Researcher: The target is an IS200/IS605 family transposase from Bacteroides sp.: MSKVNALYHIVFCTKRRELTIPEALKNDLYRFIWSIIKDANCKLLRIGGIPNHIHMLVSLHPSIALSDLMRLIKTNTSNWMNNNPQFMHFQGWASEYFATTVSPESKDKVINYIMNQEEHHLHKPFDQELDEVFEAALLTLHPNDLK

The starting minibinder is: RSLAEILGEVFSPEFISKLLSALRDFIRNGDEEEFSRVMDELLSSAFNQLLERISDDGDDDDDDIFHLIDLLTIIFFNMMDLAKERRQ

Backbone model:
């Protein structure tokens, strides 16, 4: 067993966050991602998401850099999805991804979060209002404020 | 605990100030590597604070935290795209 405990919570999104991962096909995509991760000697502990982004908890093997693993995932899934007419609206992944290390103590909380994405989040009126508040706050960034 | 209280703790004035500074610095100097590093640090900090608030046993209040994490993800990626567009 490796001496390295490198758990990553990883997020990557479709280009422009477009809702282009069909719900009916998400598990096929997740299984394909799992095979890529396994072939890289890494372990996928949990995967989930909604139609525009994917969250994963991954145990990264010390033989591969995270950036190399993410390049493999994005490249191979893009090729697979582009050659599959059932993903006809997919326009690629965003170039960026997010990853943060996860302590062993936080592992179960991250798994719980990802599992709830697979169960389809409960929609509450407050959630929609919160989305609107955050989007409005981001849109208040002015070019003049950034000089 | 209310969602507004959680937002105020995670998106503190210090957090917002660091975010705006990172955006301004990137637009001025174009250092994409430093910009990505700072944005990853801010997003990681916010995620970790939200994760700490998830109960160990699956409380109903956890659904609000889950939605905040999803929203945070989308907002940060949109901001990175916006900053790169303004740099170009």
């Amino acid at each position: 067993m490796s001496k390295v405990n490198a758990l990553y919570h990883i997020v990557f999104c479709t280009k422009r966050r477009e809702l282009t991962i069909p719900e009916a096909l998400k598990n096929d995509l997740y299984r394909f991602i799992w095979s890529i991760i396994k072939d890289a000697n890494c372990k996928l502990l949990r995967i989930g998401g909604i139609p525009n982004h994917i969250h994963m908890l991954v145990s990264l093997h010390p033989s591969i850099a995270l950036s190399d693993l993410m390049r493999l995932i994005k490249t191979n899934t893009s090729n697979w999805m582009n050659n599959n007419p059932q993903f006809m609206h997919f326009q690629g992944w965003a170039s960026e991804y997010f990853a943060t290390t996860v302590s062993p103590e936080s592992k179960d909380k991250v798994i719980n979060y990802i599992m709830n994405q697979e169960e389809h989040h409960l929609h509450k009126p407050f959630d929609q209002e919160l989305d609107e508040v955050f989007e409005a706050a981001l849109l208040t960034l002015h070019p003049n404020d950034l000089k | 605990r209310s969602l507004a209280e959680i937002l105020g703790e995670v998106f503190s004035p210090e957090f917002i100030s660091k975010l705006l500074s990172a955006l301004r610095d990137f637009i001025r100097n174009g250092d994409e590597e430093e910009f990505s590093r700072v944005m990853d640090e801010l997003l990681s900090s916010a995620f970790n604070q939200l994760l700490e608030r998830i109960s160990d046993d699956g409380d109903d209040d956890d659904d609000d935290i889950f939605h905040l994490i999803d929203l945070l993800t989308i907002i940060f990626f949109n901001m990175m795209d916006l900053a790169k567009e303004r740099r170009q």

Where do they meet?

Modeller: All the structures and outcomes here come from computational prediction, with nothing measured. Binder helix 4 runs past the target's Y113, V11, R17 and F134, mixing hydrophobic packing with polar bonds. Helix 3 lies against target strand residues F98 and T100, and helix 2 reaches the target's L141 and L146.

Researcher: What comes of swapping F to Y at position 66 and T to I at position 73 in the binder?

Modeller: The design is a better predicted binder and becomes the incumbent. In helix 4, F66 lay against the target's N112, Y113 and N116, while Y66 keeps to Y113. I73 touches target V11 as T73 did, and a fully nonpolar side chain may suit that valine better. Neither swap can take the credit alone.

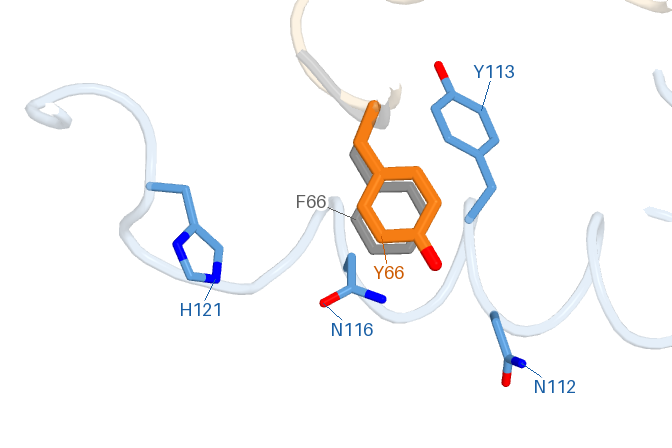
F to Y at position 66 near target N112, Y113, N116 and H121, with the old side chain gray, the new one orange and target residues blue. In every panel, a dashed line is a polar contact in that particular model; the text goes by what most predictions agree on, which may be fewer bonds.

Researcher: And I to L at position 69 with L to A at position 82?

Modeller: It performs about the same in silico, so the incumbent stands. Both sit in helix 4. L69 takes over the packing against target Y113, and A82 gives up only a glancing contact with target L138. Binder H67 also loses its hydrogen bond to target D127, at no evident net cost.

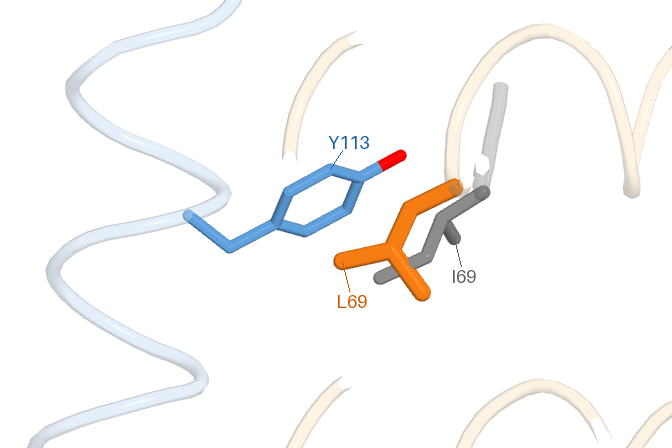
I to L at position 69, beside target Y113.

Researcher: What about D to M at position 40?

Modeller: Predicted binding is essentially unchanged, and the swap is dropped. D40, in helix 3, only brushes the target's Y97 and F98. Methionine settles against F98, a natural partner for it, but binder D70 stops packing on target Y113.

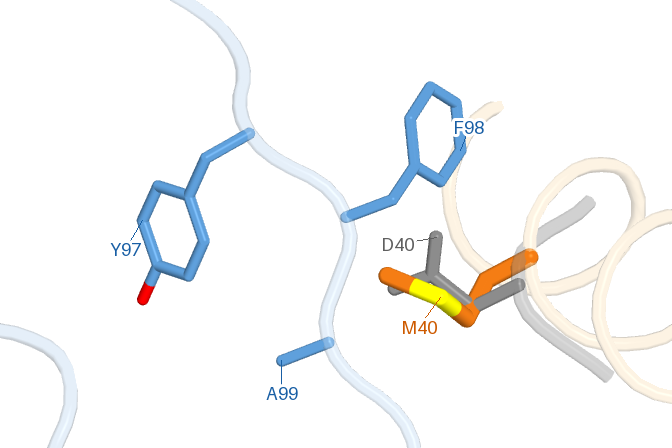
D to M at position 40, near target Y97, F98 and A99.

Researcher: Y to E at position 66?

Modeller: That comes out level with the incumbent in silico, so Y66 stays. Glutamate still rests on target Y113 and adds a hydrogen bond to target N116, while binder D64 and D70 lose some packing. An aromatic ring seems dispensable here.

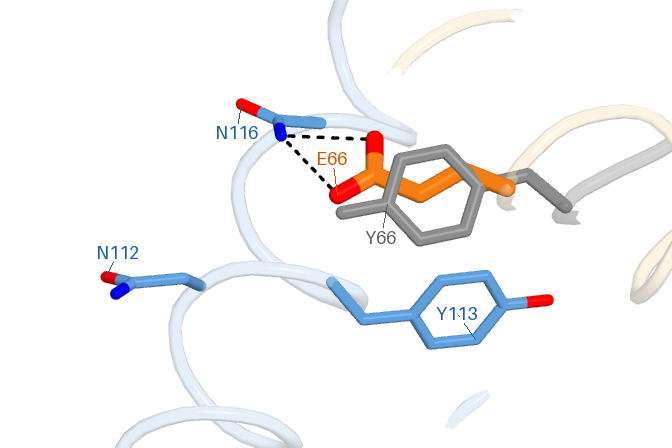
Y to E at position 66, with target N112, Y113 and N116.

Researcher: How does L to P at position 43 fare?

Modeller: It is expected to be a weaker binder and is set aside. L43 rests on target F98, and the proline variant has no reliable placement. Proline lacks the backbone NH a helix uses, so it may distort helix 3 as well as removing the leucine's packing.

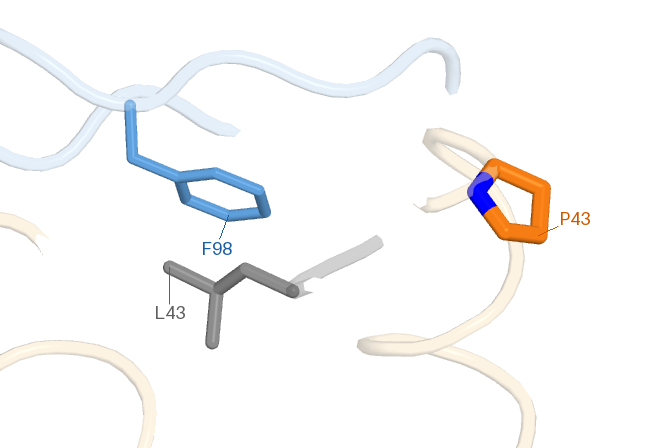
L to P at position 43 beside target F98, with the variant overlaid on the earlier design's pose.

Researcher: Next door, S to A at position 44?

Modeller: The prediction hardly moves, and S44 remains. Alanine keeps the contact with target F98 but has no hydroxyl to bond with target T100. That hydrogen bond appears to matter little in this design.

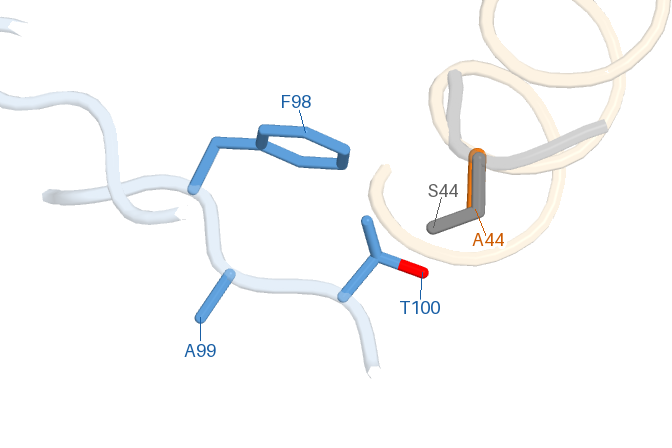
S to A at position 44, near target F98, A99 and T100.

Researcher: Take L to K at position 72 together with R to Q at position 86.

Modeller: The design badly underperforms in silico, and neither swap is kept. In helix 4, L72 grazed target F134 and R86 lay against target P143. The new complex is too uncertain to read. Lysine may put a charge where the binder needs hydrophobic packing, but the two effects cannot be separated.

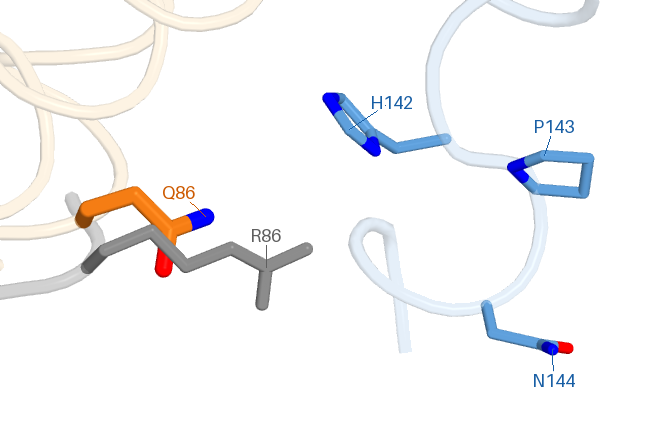
R to Q at position 86, near target H142, P143 and N144.

Researcher: What does D to Y at position 70 do?

Modeller: It gives a poorer predicted binder, so the incumbent holds. D70, in helix 4, hydrogen bonds to the target's Y113 and Q117. With tyrosine, no dependable binding arrangement emerges. A bulky ring probably cannot stand in for a compact carboxylate in this polar pocket.

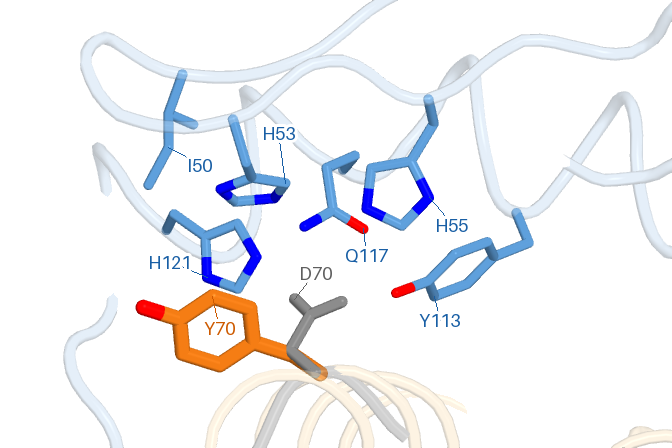
D to Y at position 70, among target I50, H53, H55, Y113, Q117 and H121.

Researcher: And D to A at position 70, plus L to T at position 82?

Modeller: This is expected to be a much weaker binder and is discarded. Its docking is uncertain too. Alanine cannot make D70's hydrogen bonds, whereas L82 only skimmed target L138 and was replaced earlier without evident harm. That points toward position 70, though threonine could contribute.

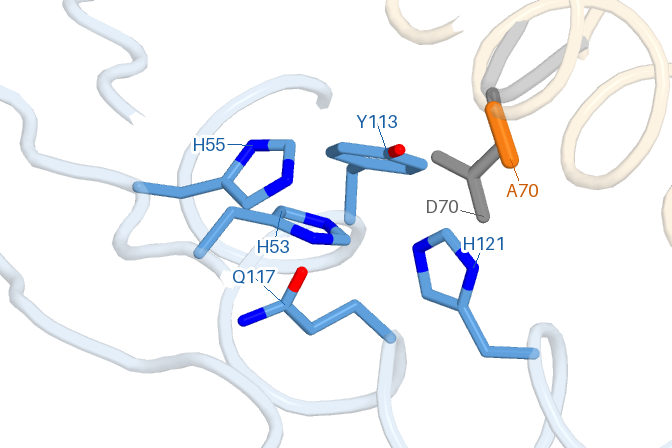
D to A at position 70, with target H53, H55, Y113, Q117 and H121.

Researcher: What about I to L at position 75?

Modeller: The two designs are comparable predicted binders, and I75 stays. Either side chain packs from helix 4 against target F134, so that ring seems to accept both hydrophobic shapes.

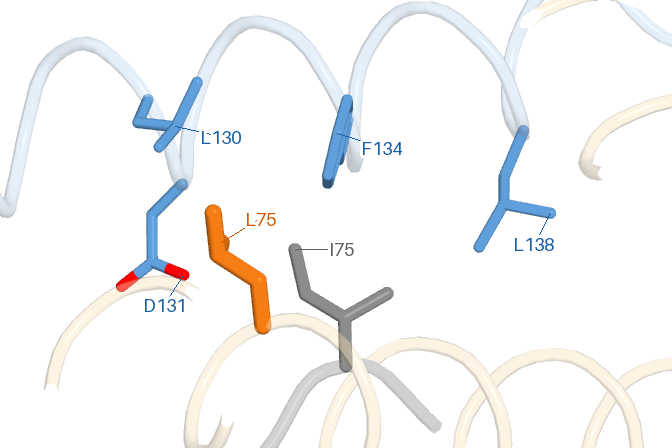
I to L at position 75, near target L130, D131, F134 and L138.

Researcher: L to I at position 82?

Modeller: In silico it ties with the incumbent and is not adopted. Isoleucine makes fuller contact with target L138, while binder D64 leaves target F126. Closer packing at this edge brings no apparent net gain.

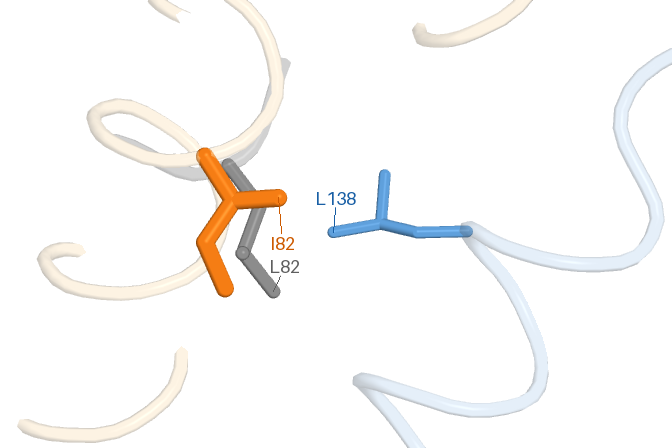
L to I at position 82 beside target L138, with the old binder overlaid on the new pose.

Researcher: How about E to L at position 32?

Modeller: Expected binding is much the same, so E32 is retained. Neither side chain at this helix 3 position touches the target consistently. Contacts shift elsewhere, with binder K84 bonding to target S95 and binder H67 losing its bond to target D127, without changing the outcome.

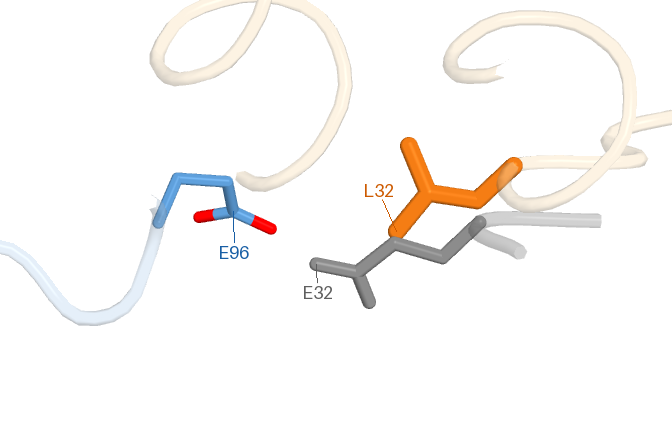
E to L at position 32, shown with target E96.

Researcher: And L to I at position 23?

Modeller: It neither outperforms nor underperforms in silico, and the incumbent carries on. L23, in helix 2, has no lasting target contact. Isoleucine just reaches the target's L141 and L146, presumably too lightly to matter.

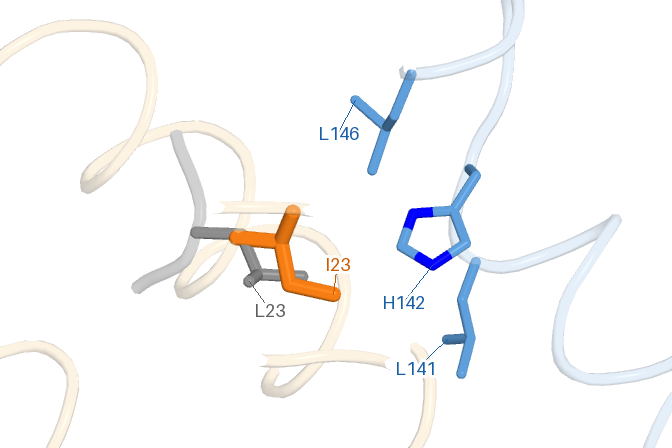
L to I at position 23, near target L141, H142 and L146.

Researcher: What happens with L to P at position 20?

Modeller: The result is a far poorer predicted binder, and L20 stays. The variant cannot be placed on the target with confidence. Leucine made only slight contact with target L141, so the likelier cause is proline disrupting helix 2 and the fold it supports.

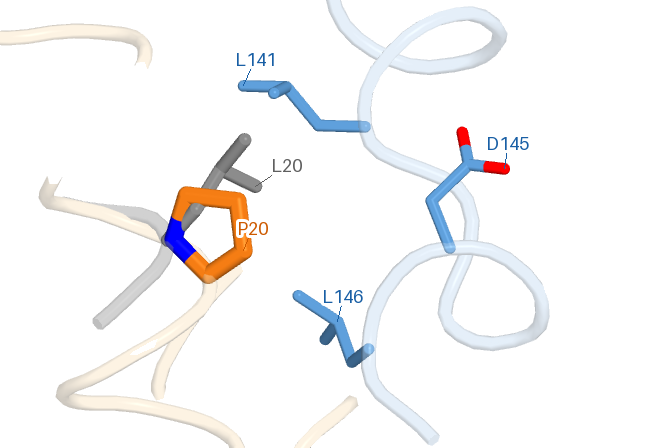
L to P at position 20 near target L141, D145 and L146, with the variant overlaid on the earlier design's pose.

Researcher: N to H at position 48?

Modeller: This design outperforms by a wide margin in silico and becomes the incumbent. N48, in helix 3, scarcely met target T100. Histidine hydrogen bonds to T100 and to the backbone of target T101. Its longer reach and ring nitrogens plausibly anchor the helix to that strand. Elsewhere, binder D70 gains a bond to target H55, and binder M80 loses contact with target E96.

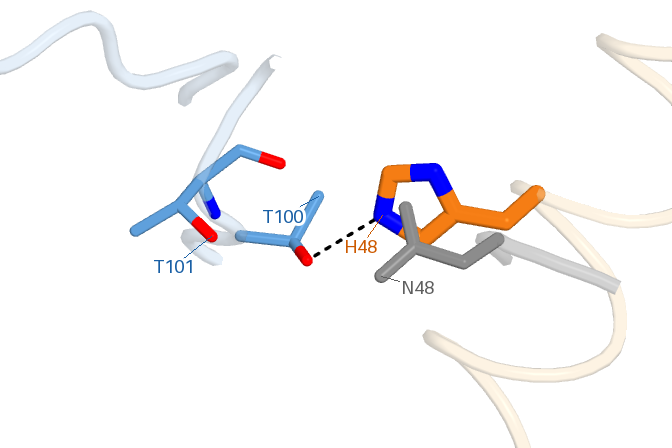
N to H at position 48, beside target T100 and T101.

Researcher: What about N to L at position 78?

Modeller: It underperforms the new incumbent in silico, so N78 remains. From helix 4, asparagine hydrogen bonds to target R17, whereas leucine can only lie against it. The binder shifts, gaining some contacts but losing the bond from its D70 to target H55 and the packing of its I74 on R17. The arginine seems to need a polar partner here.

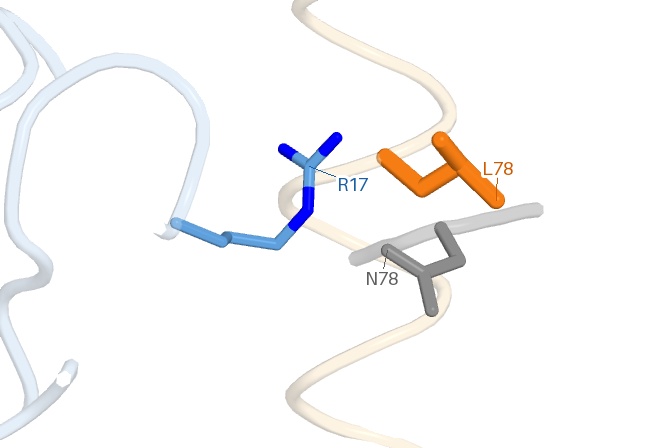
N to L at position 78, beside target R17.

Researcher: And D to N at position 40?

Modeller: That is expected to be a stronger binder, and it takes over as the incumbent. D40 barely reached target F98, while N40 packs against it. Binder S36 gains a hydrogen bond to target E96, and binder M80 regains its contact there. Removing a negative charge near E96 may help. But methionine also removed that charge and touched F98 without benefit, in a design lacking H48, so the explanation is incomplete.

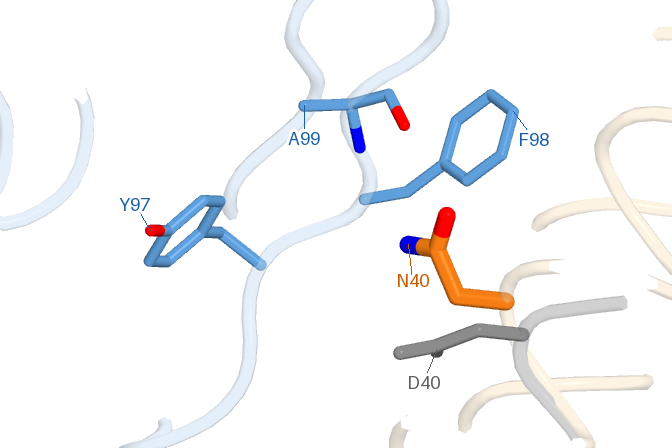
D to N at position 40, near target Y97, F98 and A99.

Researcher: Which design is best overall?

Modeller: The one carrying N40, H48, Y66 and I73. It is a far better predicted binder than the start, with a confidently modelled interface: RSLAEILGEVFSPEFISKLLSALRDFIRNGDEEEFSRVMNELLSSAFHQLLERISDDGDDDDDDIYHLIDLLIIIFFNMMDLAKERRQ

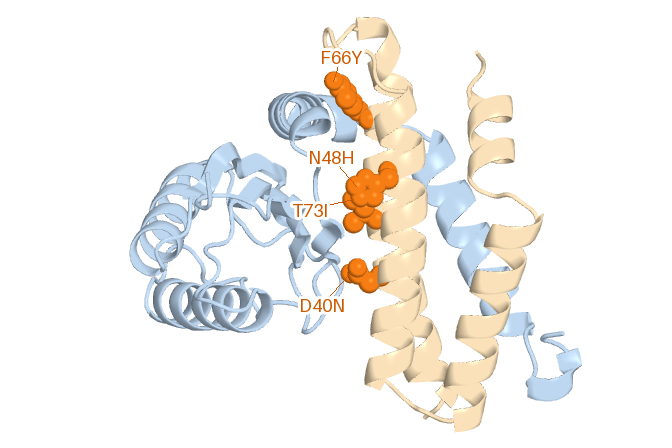
The final complex, with the target pale blue, the binder pale orange and side chains that differ from the start as orange spheres.

Researcher: So what does this target want from a binder?

Modeller: The predictions favor well-placed polar side chains amid hydrophobic packing. On the binder, that means histidine at 48 for target T100 and T101, aspartate at 70 for target Y113, Q117 and H121, and asparagine at 78 for target R17. Asparagine is preferred over aspartate at 40, beside target F98. Nonpolar binder residues at 43, 69, 73 and 75 cover the target's F98, Y113, V11 and F134, with leucine or isoleucine apparently acceptable at 69 and 75. Binder positions 23, 32, 44, 66 and 82 show some latitude.

The predictions argue against proline in the helices at 20 or 43, replacing D70 with a ring or probably with alanine, leucine at 78, and the pairing of K72 with Q86.